The target is a plasmid stabilization system protein from Myxococcota, and the sequence shown may be one domain of it. Proteins with this name are often the toxin half of a toxin-antitoxin pair.

Target sequence: MQLELTLRARAEAMEATAWYLEEGELELGLRFAKELKRTFERIVANPFAWTELGSGVRRALVRGFPYAVLYAVEAERIEVFAIMHQRRHPDQWKR

The binder is a nanobody, a small single-domain antibody, numbered here sequentially along its chain.

Starting nanobody: QVQLQESGGGLVQPGGSLRLSCAASGTTSFIRAVGWYRQAPGKERELVASITRKGIALYAESVEGRFTISRDNVKNTLYLQMNSLKPEDTAMYYCRDFYSRSWGQGTQVTVSS

This is the structural model for those sequences.
Amino acid sequence: MQLELTLRARAEAMEATAWYLEEGELELGLRFAKELKRTFERIVANPFAWTELGSGVRRALVRGFPYAVLYAVEAERIEVFAIMHQRRHPDQWKR
Amino acid sequence: QVQLQESGGGLVQPGGSLRLSCAASGTTSFIRAVGWYRQAPGKERELVASITRKGIALYAESVEGRFTISRDNVKNTLYLQMNSLKPEDTAMYYCRDFYSRSWGQGTQVTVSS
């Protein structure tokens, strides 16, 4: 089953990674990127392991970081549509 | 607010090159991570490259190896060198500090034969 990110989710992933890199610790930024990739791998390995939030939306937590991957499973593909910070108000991620 | 002015866009043939510039005016330099975004008609805005204050760059897979982001912290200017341009790179290009909430007018890049 193929996993794809929307353009919005790709931007959010890069923005979050850049945030951790900018805070002055290369290792933290690299660890975030690695753990985000592992989260995608866990979703691909078991797309239904995570509790559905409604309307087909599922949320997988990024271990060790306050971020979640929001995705849906449709037919034979997985679409990641957001990479969201867990404790921020949702409108802080809007433009 | 910081006023951003993108420049360097234009019409170019496939395989060609362009260099985009972004000057920040007003009170603040690009203090933190900054990036170049692009938006084609009918599509979501895409972050294509970012660079931290210390010079660590990230690229979208679609442009990696072809685009190079750089910054001059003294001149408060961000650059995007775009090589091996493809029709798929056609879009309005915007620069942005990641913490700013405003967008500039952008600079149009058109790649066509």

Where does it sit? On helices of the target, over a surface that mixes two characters. Ala11, Met14, Ala18, Trp19, Leu21 and Leu26 offer greasy or aromatic ground; Glu15, Glu22 and Glu23 add negative charge. In the starting model, the nanobody's Leu58 lies against Thr17, Ala18 and Leu21, its Phe98 covers Glu15 and Ala18, and its Arg32 rests on Glu22. Framework residues Tyr37, Glu44, Glu46 and Leu47 join in at the edge.

Structures and outcomes alike are computed; no experiment has tested them. Each design below is compared with the running best, which changes only when a design is predicted to improve on it.

## Serine 100 to threonine

What does one extra methyl group do in the third binding loop, CDR3? Ser100 has no steady contact with the target, and the swap is serine 100 to threonine.

Predicted binding is unchanged, and the running best stays as it is. Thr100 also finds no steady partner. The likely reason is simple: a small change away from the contacts has little to act on.

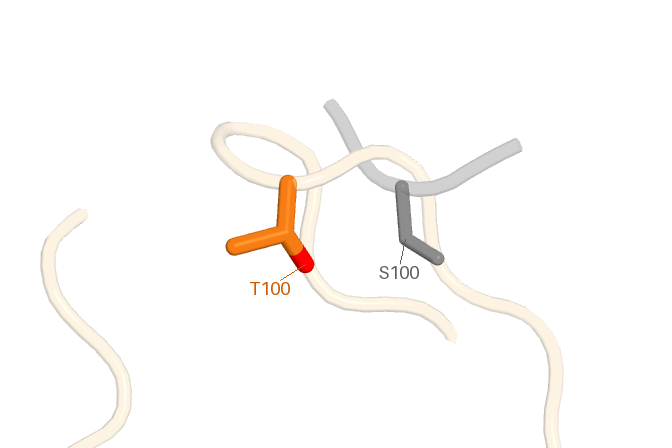
Serine 100 to threonine on the nanobody, old side chain gray and new one orange, with no target residue (blue) close enough to be drawn. In every panel, a dashed line is a polar contact in that particular model; the discussion ignores those that don't recur across predictions.

## Leucine 58 to phenylalanine

Leu58, in CDR2, nestles against the target's Thr17, Ala18 and Leu21. If a greasy residue works here, would a bigger greasy residue work better? The swap is leucine 58 to phenylalanine.

The predicted effect is strongly negative, so Leu58 stays. The model no longer settles on a reliable placement of the nanobody, which leaves no trustworthy new contacts to read. Phenylalanine is still hydrophobic, so size is the likelier problem: the bulky ring may not fit where leucine does.

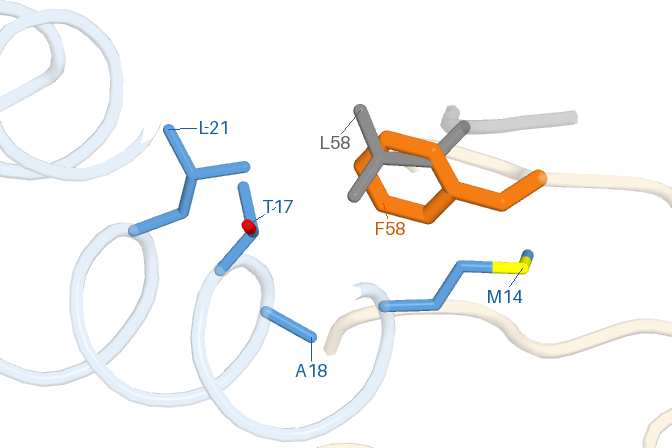
Leucine 58 to phenylalanine, with the target's Met14, Thr17, Ala18 and Leu21.

## Phenylalanine 98 to lysine

Phe98, in CDR3, covers the target's Glu15 and Ala18. With a glutamate so near, could a positive charge do better than a ring? The swap is phenylalanine 98 to lysine.

The calculation strongly disfavors it, and the running best is kept. Lys98 only grazes Glu15 and Trp19, and the nanobody's Glu44 loses its hydrogen bond to the backbone of Arg8. Opposite charges alone seem not to repay the lost hydrophobic, aromatic surface.

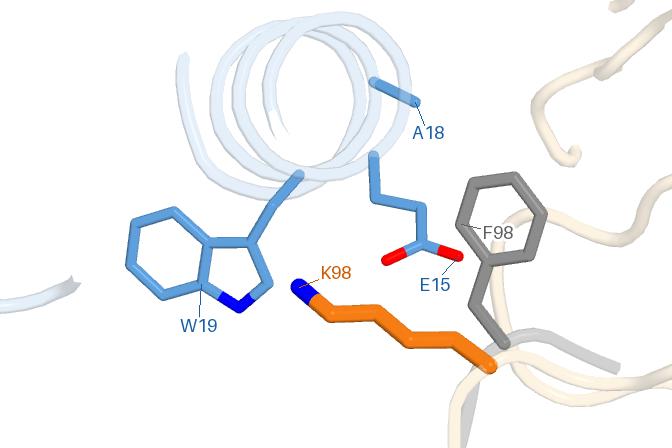
Phenylalanine 98 to lysine, with the target's Glu15, Ala18 and Trp19.

## Arginine 101 to proline

Arg101 is a large, charged CDR3 residue with no steady target contact. Does it matter if it becomes a rigid proline? The swap is arginine 101 to proline.

It is predicted to be harmless, though no gain, so Arg101 remains. Pro101 makes no steady contact either. As with position 100, the side chain here appears to contribute little to the modelled interface.

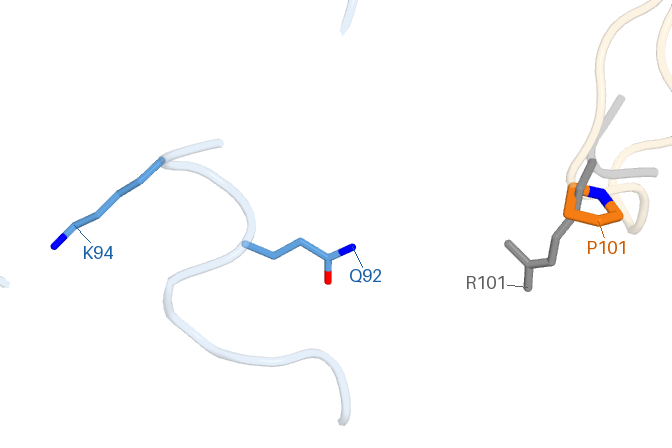
Arginine 101 to proline, with the target's Gln92 and Lys94.

## Isoleucine 56 to serine, tyrosine 99 to aspartate

Now two swaps arrive together. Ile56, in CDR2, lies on the target's Leu21, and Tyr99, in CDR3, lies on Trp19. What happens when isoleucine 56 becomes serine and tyrosine 99 becomes aspartate?

The modelled interaction gets much weaker, and neither swap is carried forward. Ser56 and Asp99 both lose steady contact, while the nanobody's Arg96 gains a salt bridge with Glu15. That new ion pair evidently doesn't compensate. Replacing two hydrophobic contacts with polar groups probably costs more, but the pair cannot tell us which swap hurts.

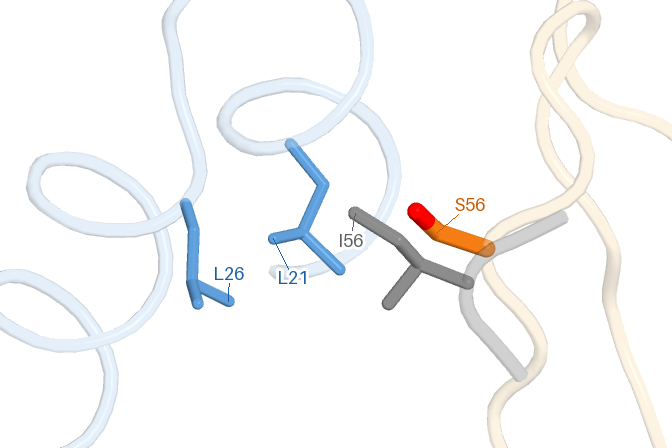
Isoleucine 56 to serine, from the design that also changes tyrosine 99, with the target's Leu21 and Leu26.

## Alanine 33 to leucine, arginine 53 to tyrosine

Ala33, in CDR1, only brushes Ala18 and Glu22. Arg53, in CDR2, uses its backbone to hydrogen-bond with Glu22. Can alanine 33 to leucine and arginine 53 to tyrosine make more of this spot?

Predicted binding is improved, and both swaps enter the running best. Leu33 now lies firmly on Ala18, Trp19 and Glu22, while Tyr53 keeps the same backbone hydrogen bond. Arg32 gains a salt bridge with Glu22, and Tyr37 and Leu47 close in on Glu15; in exchange, Glu44 loses Leu7 and Phe98 loses Ala18. Leucine's added hydrophobic surface is a plausible contributor, though the two swaps are never separated.

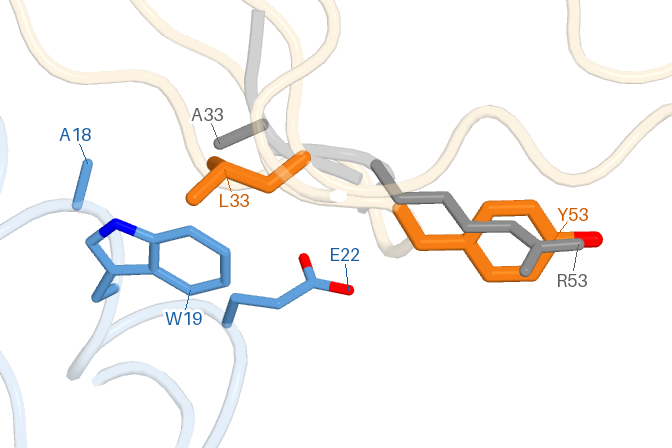
Alanine 33 to leucine and arginine 53 to tyrosine, with the target's Ala18, Trp19 and Glu22.

## Lysine 54 to histidine

In the running best, Lys54 of CDR2 reaches the target's Glu25 and forms a salt bridge. Would histidine, shorter and usually less charged, hold on to it? The swap is lysine 54 to histidine.

Predicted binding is reduced, so lysine stays. His54 has no steady contact with the target. Losing the charge pairing with Glu25 is the likely cost.

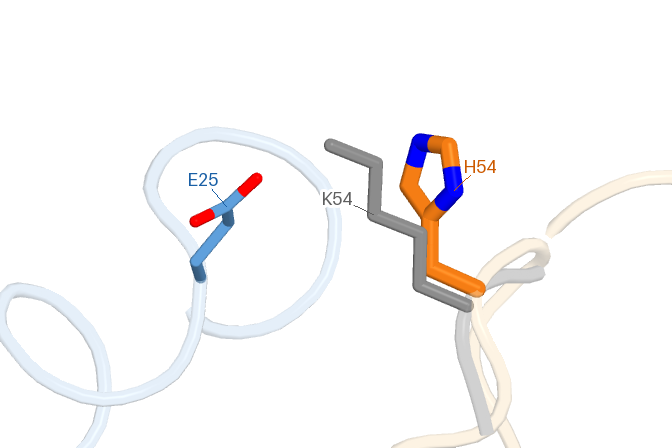
Lysine 54 to histidine, with the target's Glu25.

## Leucine 58 to alanine, tyrosine 59 to leucine

Back to Leu58, which now touches Met14 as well as Thr17, Ala18 and Leu21. Its neighbor Tyr59 only grazes Met14. Can leucine 59 make up for a smaller residue 58? The swaps are leucine 58 to alanine and tyrosine 59 to leucine.

Together they are predicted to be very harmful, and the running best is unchanged. The modelled placement becomes unreliable, so new contacts can't be described. Alanine leaves much less hydrophobic surface than leucine, a likely part of the trouble, but the share due to position 59 is unknown.

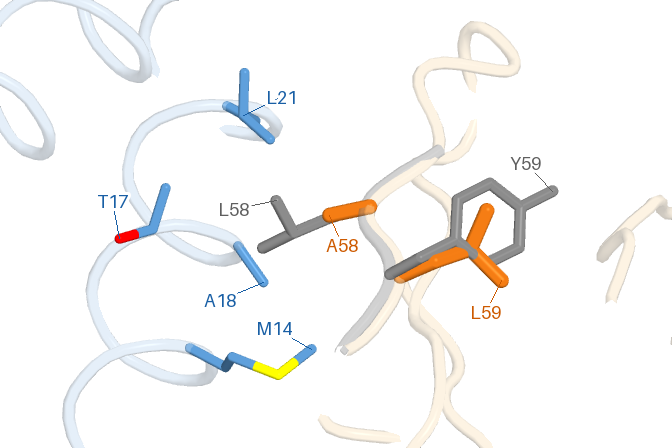
Leucine 58 to alanine and tyrosine 59 to leucine, laid onto the earlier design's pose, with the target's Met14, Thr17, Ala18 and Leu21.

## Leucine 58 to alanine, tyrosine 99 to asparagine

What if the same alanine comes with a different partner? Leu58 still covers Met14, Thr17, Ala18 and Leu21, while Tyr99 lies on Trp19 and Glu22. The swaps are leucine 58 to alanine and tyrosine 99 to asparagine.

The calculation disfavors this pair by a wide margin, and both original residues stay. Once more, no dependable placement emerges. Both swaps remove hydrophobic surface, which may explain the result, but their effects cannot be separated here.

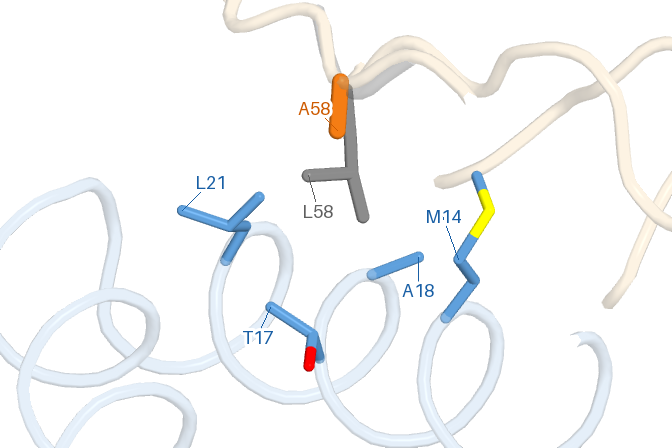
Leucine 58 to alanine, from the design that also changes tyrosine 99, laid onto the earlier design's pose, with the target's Met14, Thr17, Ala18 and Leu21.

## Serine 50 to isoleucine

Ser50 sits at the start of CDR2 and just touches the target's Ala18. Is this a place for a larger, greasier side chain? The swap is serine 50 to isoleucine.

The predicted effect is positive, and Ile50 joins the running best. It lies properly against Ala18, although Leu33 gives up its contact with Glu22, and Tyr37 and Leu47 no longer lie against Glu15. Hydrophobic contact with Ala18 seems worth more than those losses.

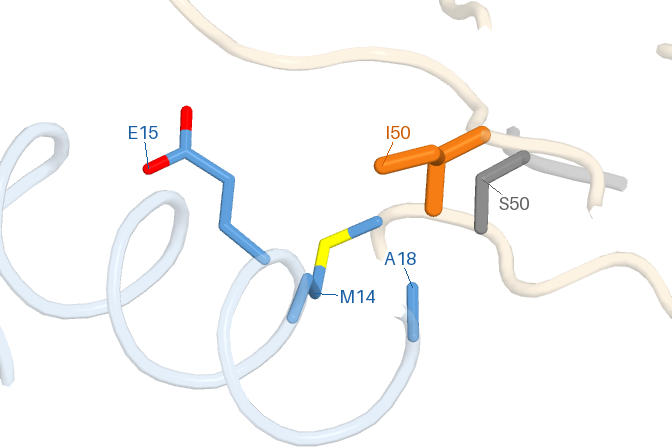
Serine 50 to isoleucine, with the target's Met14, Glu15 and Ala18.

## Arginine 32 to isoleucine

Arg32, in CDR1, lies on Glu22 and forms salt bridges with Glu22 and Glu23. If grease has helped nearby, does it help here? The swap is arginine 32 to isoleucine.

The modelled interaction gets far weaker, and arginine is retained. Ile32 does touch Trp19 and Glu22, but it cannot pair with the acids. Elsewhere, Tyr37 and Tyr99 lose hydrogen bonds to Glu15 and Glu23, and Thr52 trades Leu21 for Ala18. The missing positive charge is the likeliest root of the loss.

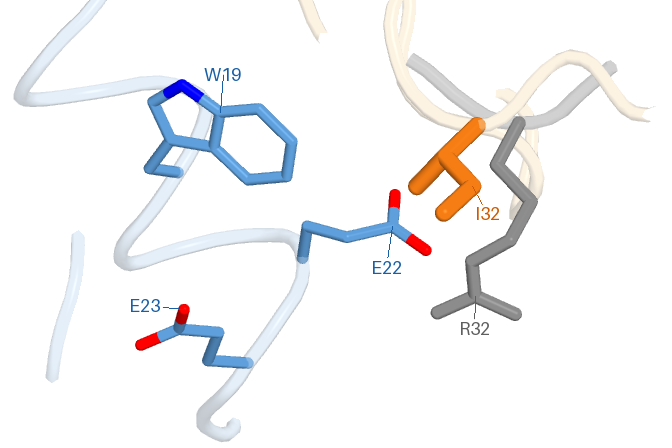
Arginine 32 to isoleucine, with the target's Trp19, Glu22 and Glu23.

## Leucine 33 to alanine, tyrosine 99 to arginine

Leu33 covers Ala18 and Trp19. Tyr99 covers Trp19, Glu22 and Glu23, with a hydrogen bond to Glu23. Could arginine exploit those acids while position 33 returns to alanine? The swaps are leucine 33 to alanine and tyrosine 99 to arginine.

Predicted binding is reduced, so both are set aside. Arg99 finds no steady contact, Ala33 keeps only a backbone hydrogen bond to Glu22, and Arg32 loses its salt bridge with Glu22. Lost hydrophobic contact fits the result, though the blame can't be divided.

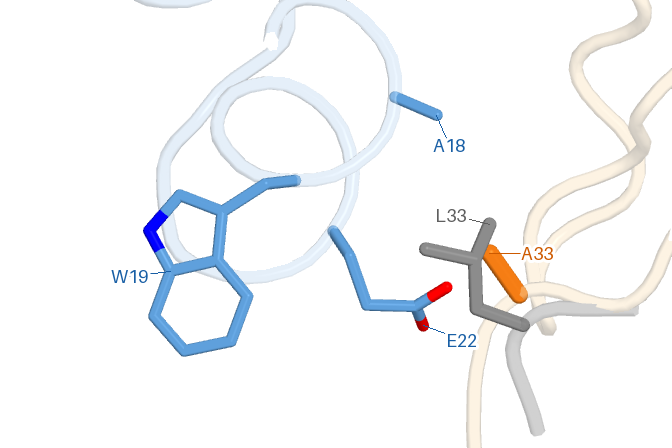
Leucine 33 to alanine, from the design that also changes tyrosine 99, with the target's Ala18, Trp19 and Glu22.

## Leucine 33 to methionine, isoleucine 50 to leucine

Must a hydrophobic residue have exactly the right shape? Leu33 lies on Ala18 and Trp19, and Ile50 on Ala18. The swaps are leucine 33 to methionine and isoleucine 50 to leucine.

The pair is predicted to be harmful, and the running best stands. Yet Met33 adds Glu15 to its contacts, and Leu50 adds Met14. The whole nanobody shifts, however: Arg32 loses its salt bridge with Glu22, Tyr37 its hydrogen bond to Glu15, and Thr52 its contact with Leu21, despite new hydrogen bonds to Glu22 from Thr52 and the backbone of Lys54. Side-chain shape may matter here as much as greasiness.

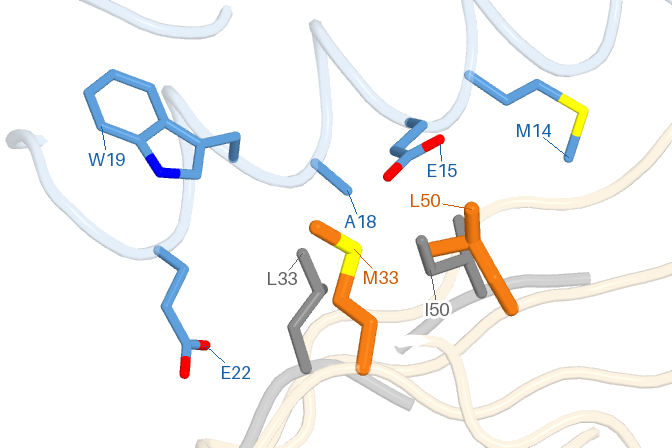
Leucine 33 to methionine and isoleucine 50 to leucine, with the target's Met14, Glu15, Ala18, Trp19 and Glu22.

## Isoleucine 56 to glutamate

Ile56 now only brushes Leu21 and Leu26. With so light a touch, does its chemistry still matter? The swap is isoleucine 56 to glutamate.

The predicted effect is strongly negative, and isoleucine stays. Glu56 brushes the same two leucines, so the contacts themselves don't explain the drop. A negative charge beside hydrophobic side chains is a reasonable suspect.

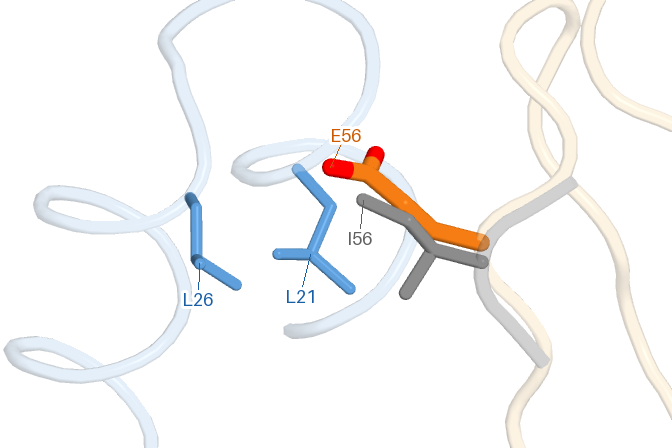
Isoleucine 56 to glutamate, with the target's Leu21 and Leu26.

## Phenylalanine 98 to methionine, tyrosine 99 to asparagine

Phe98 lies on Glu15; Tyr99 lies on Trp19, Glu22 and Glu23 and hydrogen-bonds to Glu23. Can CDR3 give up both rings? The swaps are phenylalanine 98 to methionine and tyrosine 99 to asparagine.

Predicted binding is essentially unchanged, so the running best keeps its two aromatics. Met98 still covers Glu15, but Asn99 has no steady contact. Methionine's hydrophobic bulk may suffice at 98. Why losing Tyr99's contacts costs so little is not clear from the model.

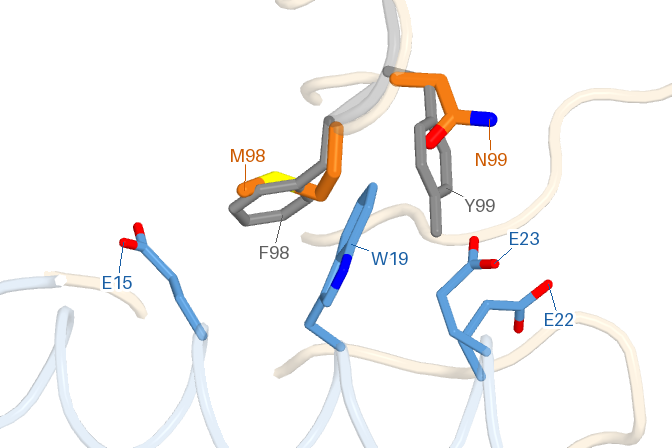
Phenylalanine 98 to methionine and tyrosine 99 to asparagine, with the target's Glu15, Trp19, Glu22 and Glu23.

## Arginine 32 to tyrosine, leucine 58 to aspartate

Arg32 holds Glu22 and Glu23 by charge, while Leu58 lies on Thr17, Ala18 and Leu21. What if one loses its charge and the other gains one? The swaps are arginine 32 to tyrosine and leucine 58 to aspartate.

This design is predicted to do far worse, and neither swap is kept. No reliable placement survives to show new contacts. Tyrosine lacks arginine's charge and aspartate lacks leucine's greasiness, so both may contribute.

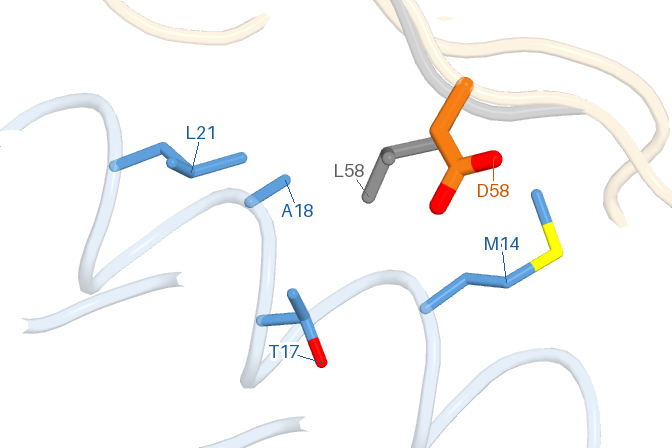
Leucine 58 to aspartate, from the design that also changes arginine 32, laid onto the earlier design's pose, with the target's Met14, Thr17, Ala18 and Leu21.

## Isoleucine 50 to valine, threonine 52 to leucine

Ile50 lies on Ala18, and Thr52, also in CDR2, lies on Leu21 and Glu22. Can the first be trimmed slightly while the second turns greasy? The swaps are isoleucine 50 to valine and threonine 52 to leucine.

The calculation strongly disfavors the pair, and the running best remains. The modelled placement is again unreliable. Valine is only a little smaller than isoleucine, while leucine removes threonine's polar group; either could matter, and nothing here separates them.

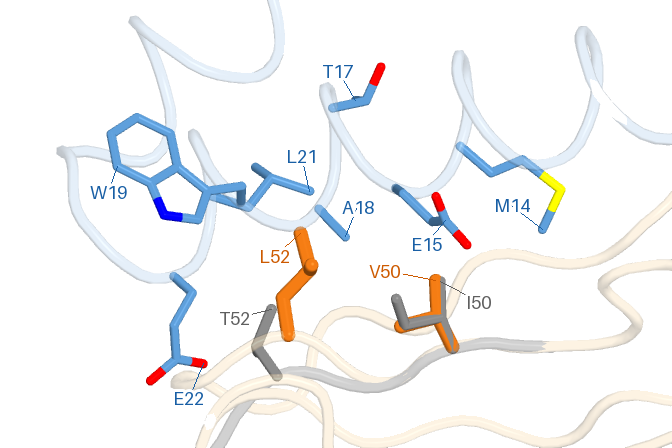
Isoleucine 50 to valine and threonine 52 to leucine, laid onto the earlier design's pose, with the target's Met14, Glu15, Thr17, Ala18, Trp19, Leu21 and Glu22.

## The best design and what this target wants

The overall best is the starting nanobody with leucine at 33, tyrosine at 53 and isoleucine at 50. It is predicted to be far better than the start, with a confidently modelled interface.

Final nanobody: QVQLQESGGGLVQPGGSLRLSCAASGTTSFIRLVGWYRQAPGKERELVAIITYKGIALYAESVEGRFTISRDNVKNTLYLQMNSLKPEDTAMYYCRDFYSRSWGQGTQVTVSS

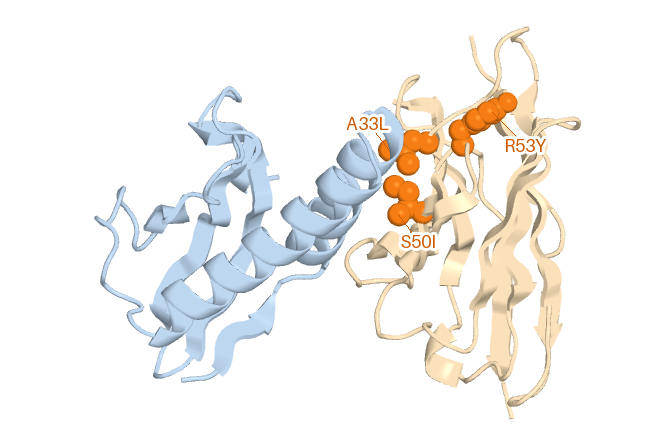
The whole final complex, target pale blue and nanobody pale orange, with the side chains that differ from the start as orange spheres.

So what do the predictions favor? First, a hydrophobic center over Ala18 and its neighbors. Leucine at 58 looks hard to replace: phenylalanine alone fails badly, and alanine or aspartate fails in combination. Isoleucine at 50 is a clear gain over serine; leucine and valine fare worse there, but only alongside other swaps. Leucine at 33 appears in a winning pair, and designs replacing it with alanine or methionine do worse, again with a second swap present.

Second, positive charge facing the acids. Arginine at 32 suits Glu22 and Glu23, and isoleucine is a poor substitute. Lysine at 54 suits Glu25 better than histidine does. But charge must be in the right place: lysine at 98 is strongly disfavored, where phenylalanine works and methionine seems tolerable.

Third, keep acids away from the leucines. Glutamate at 56 is predicted to be very harmful beside Leu21 and Leu26, and serine there fails in a pair. Tyrosine at 99 makes good modelled contacts, yet one design without it holds steady, so its importance remains open. Positions 100 and 101 tolerate the swaps tried, and offer little leverage on this target.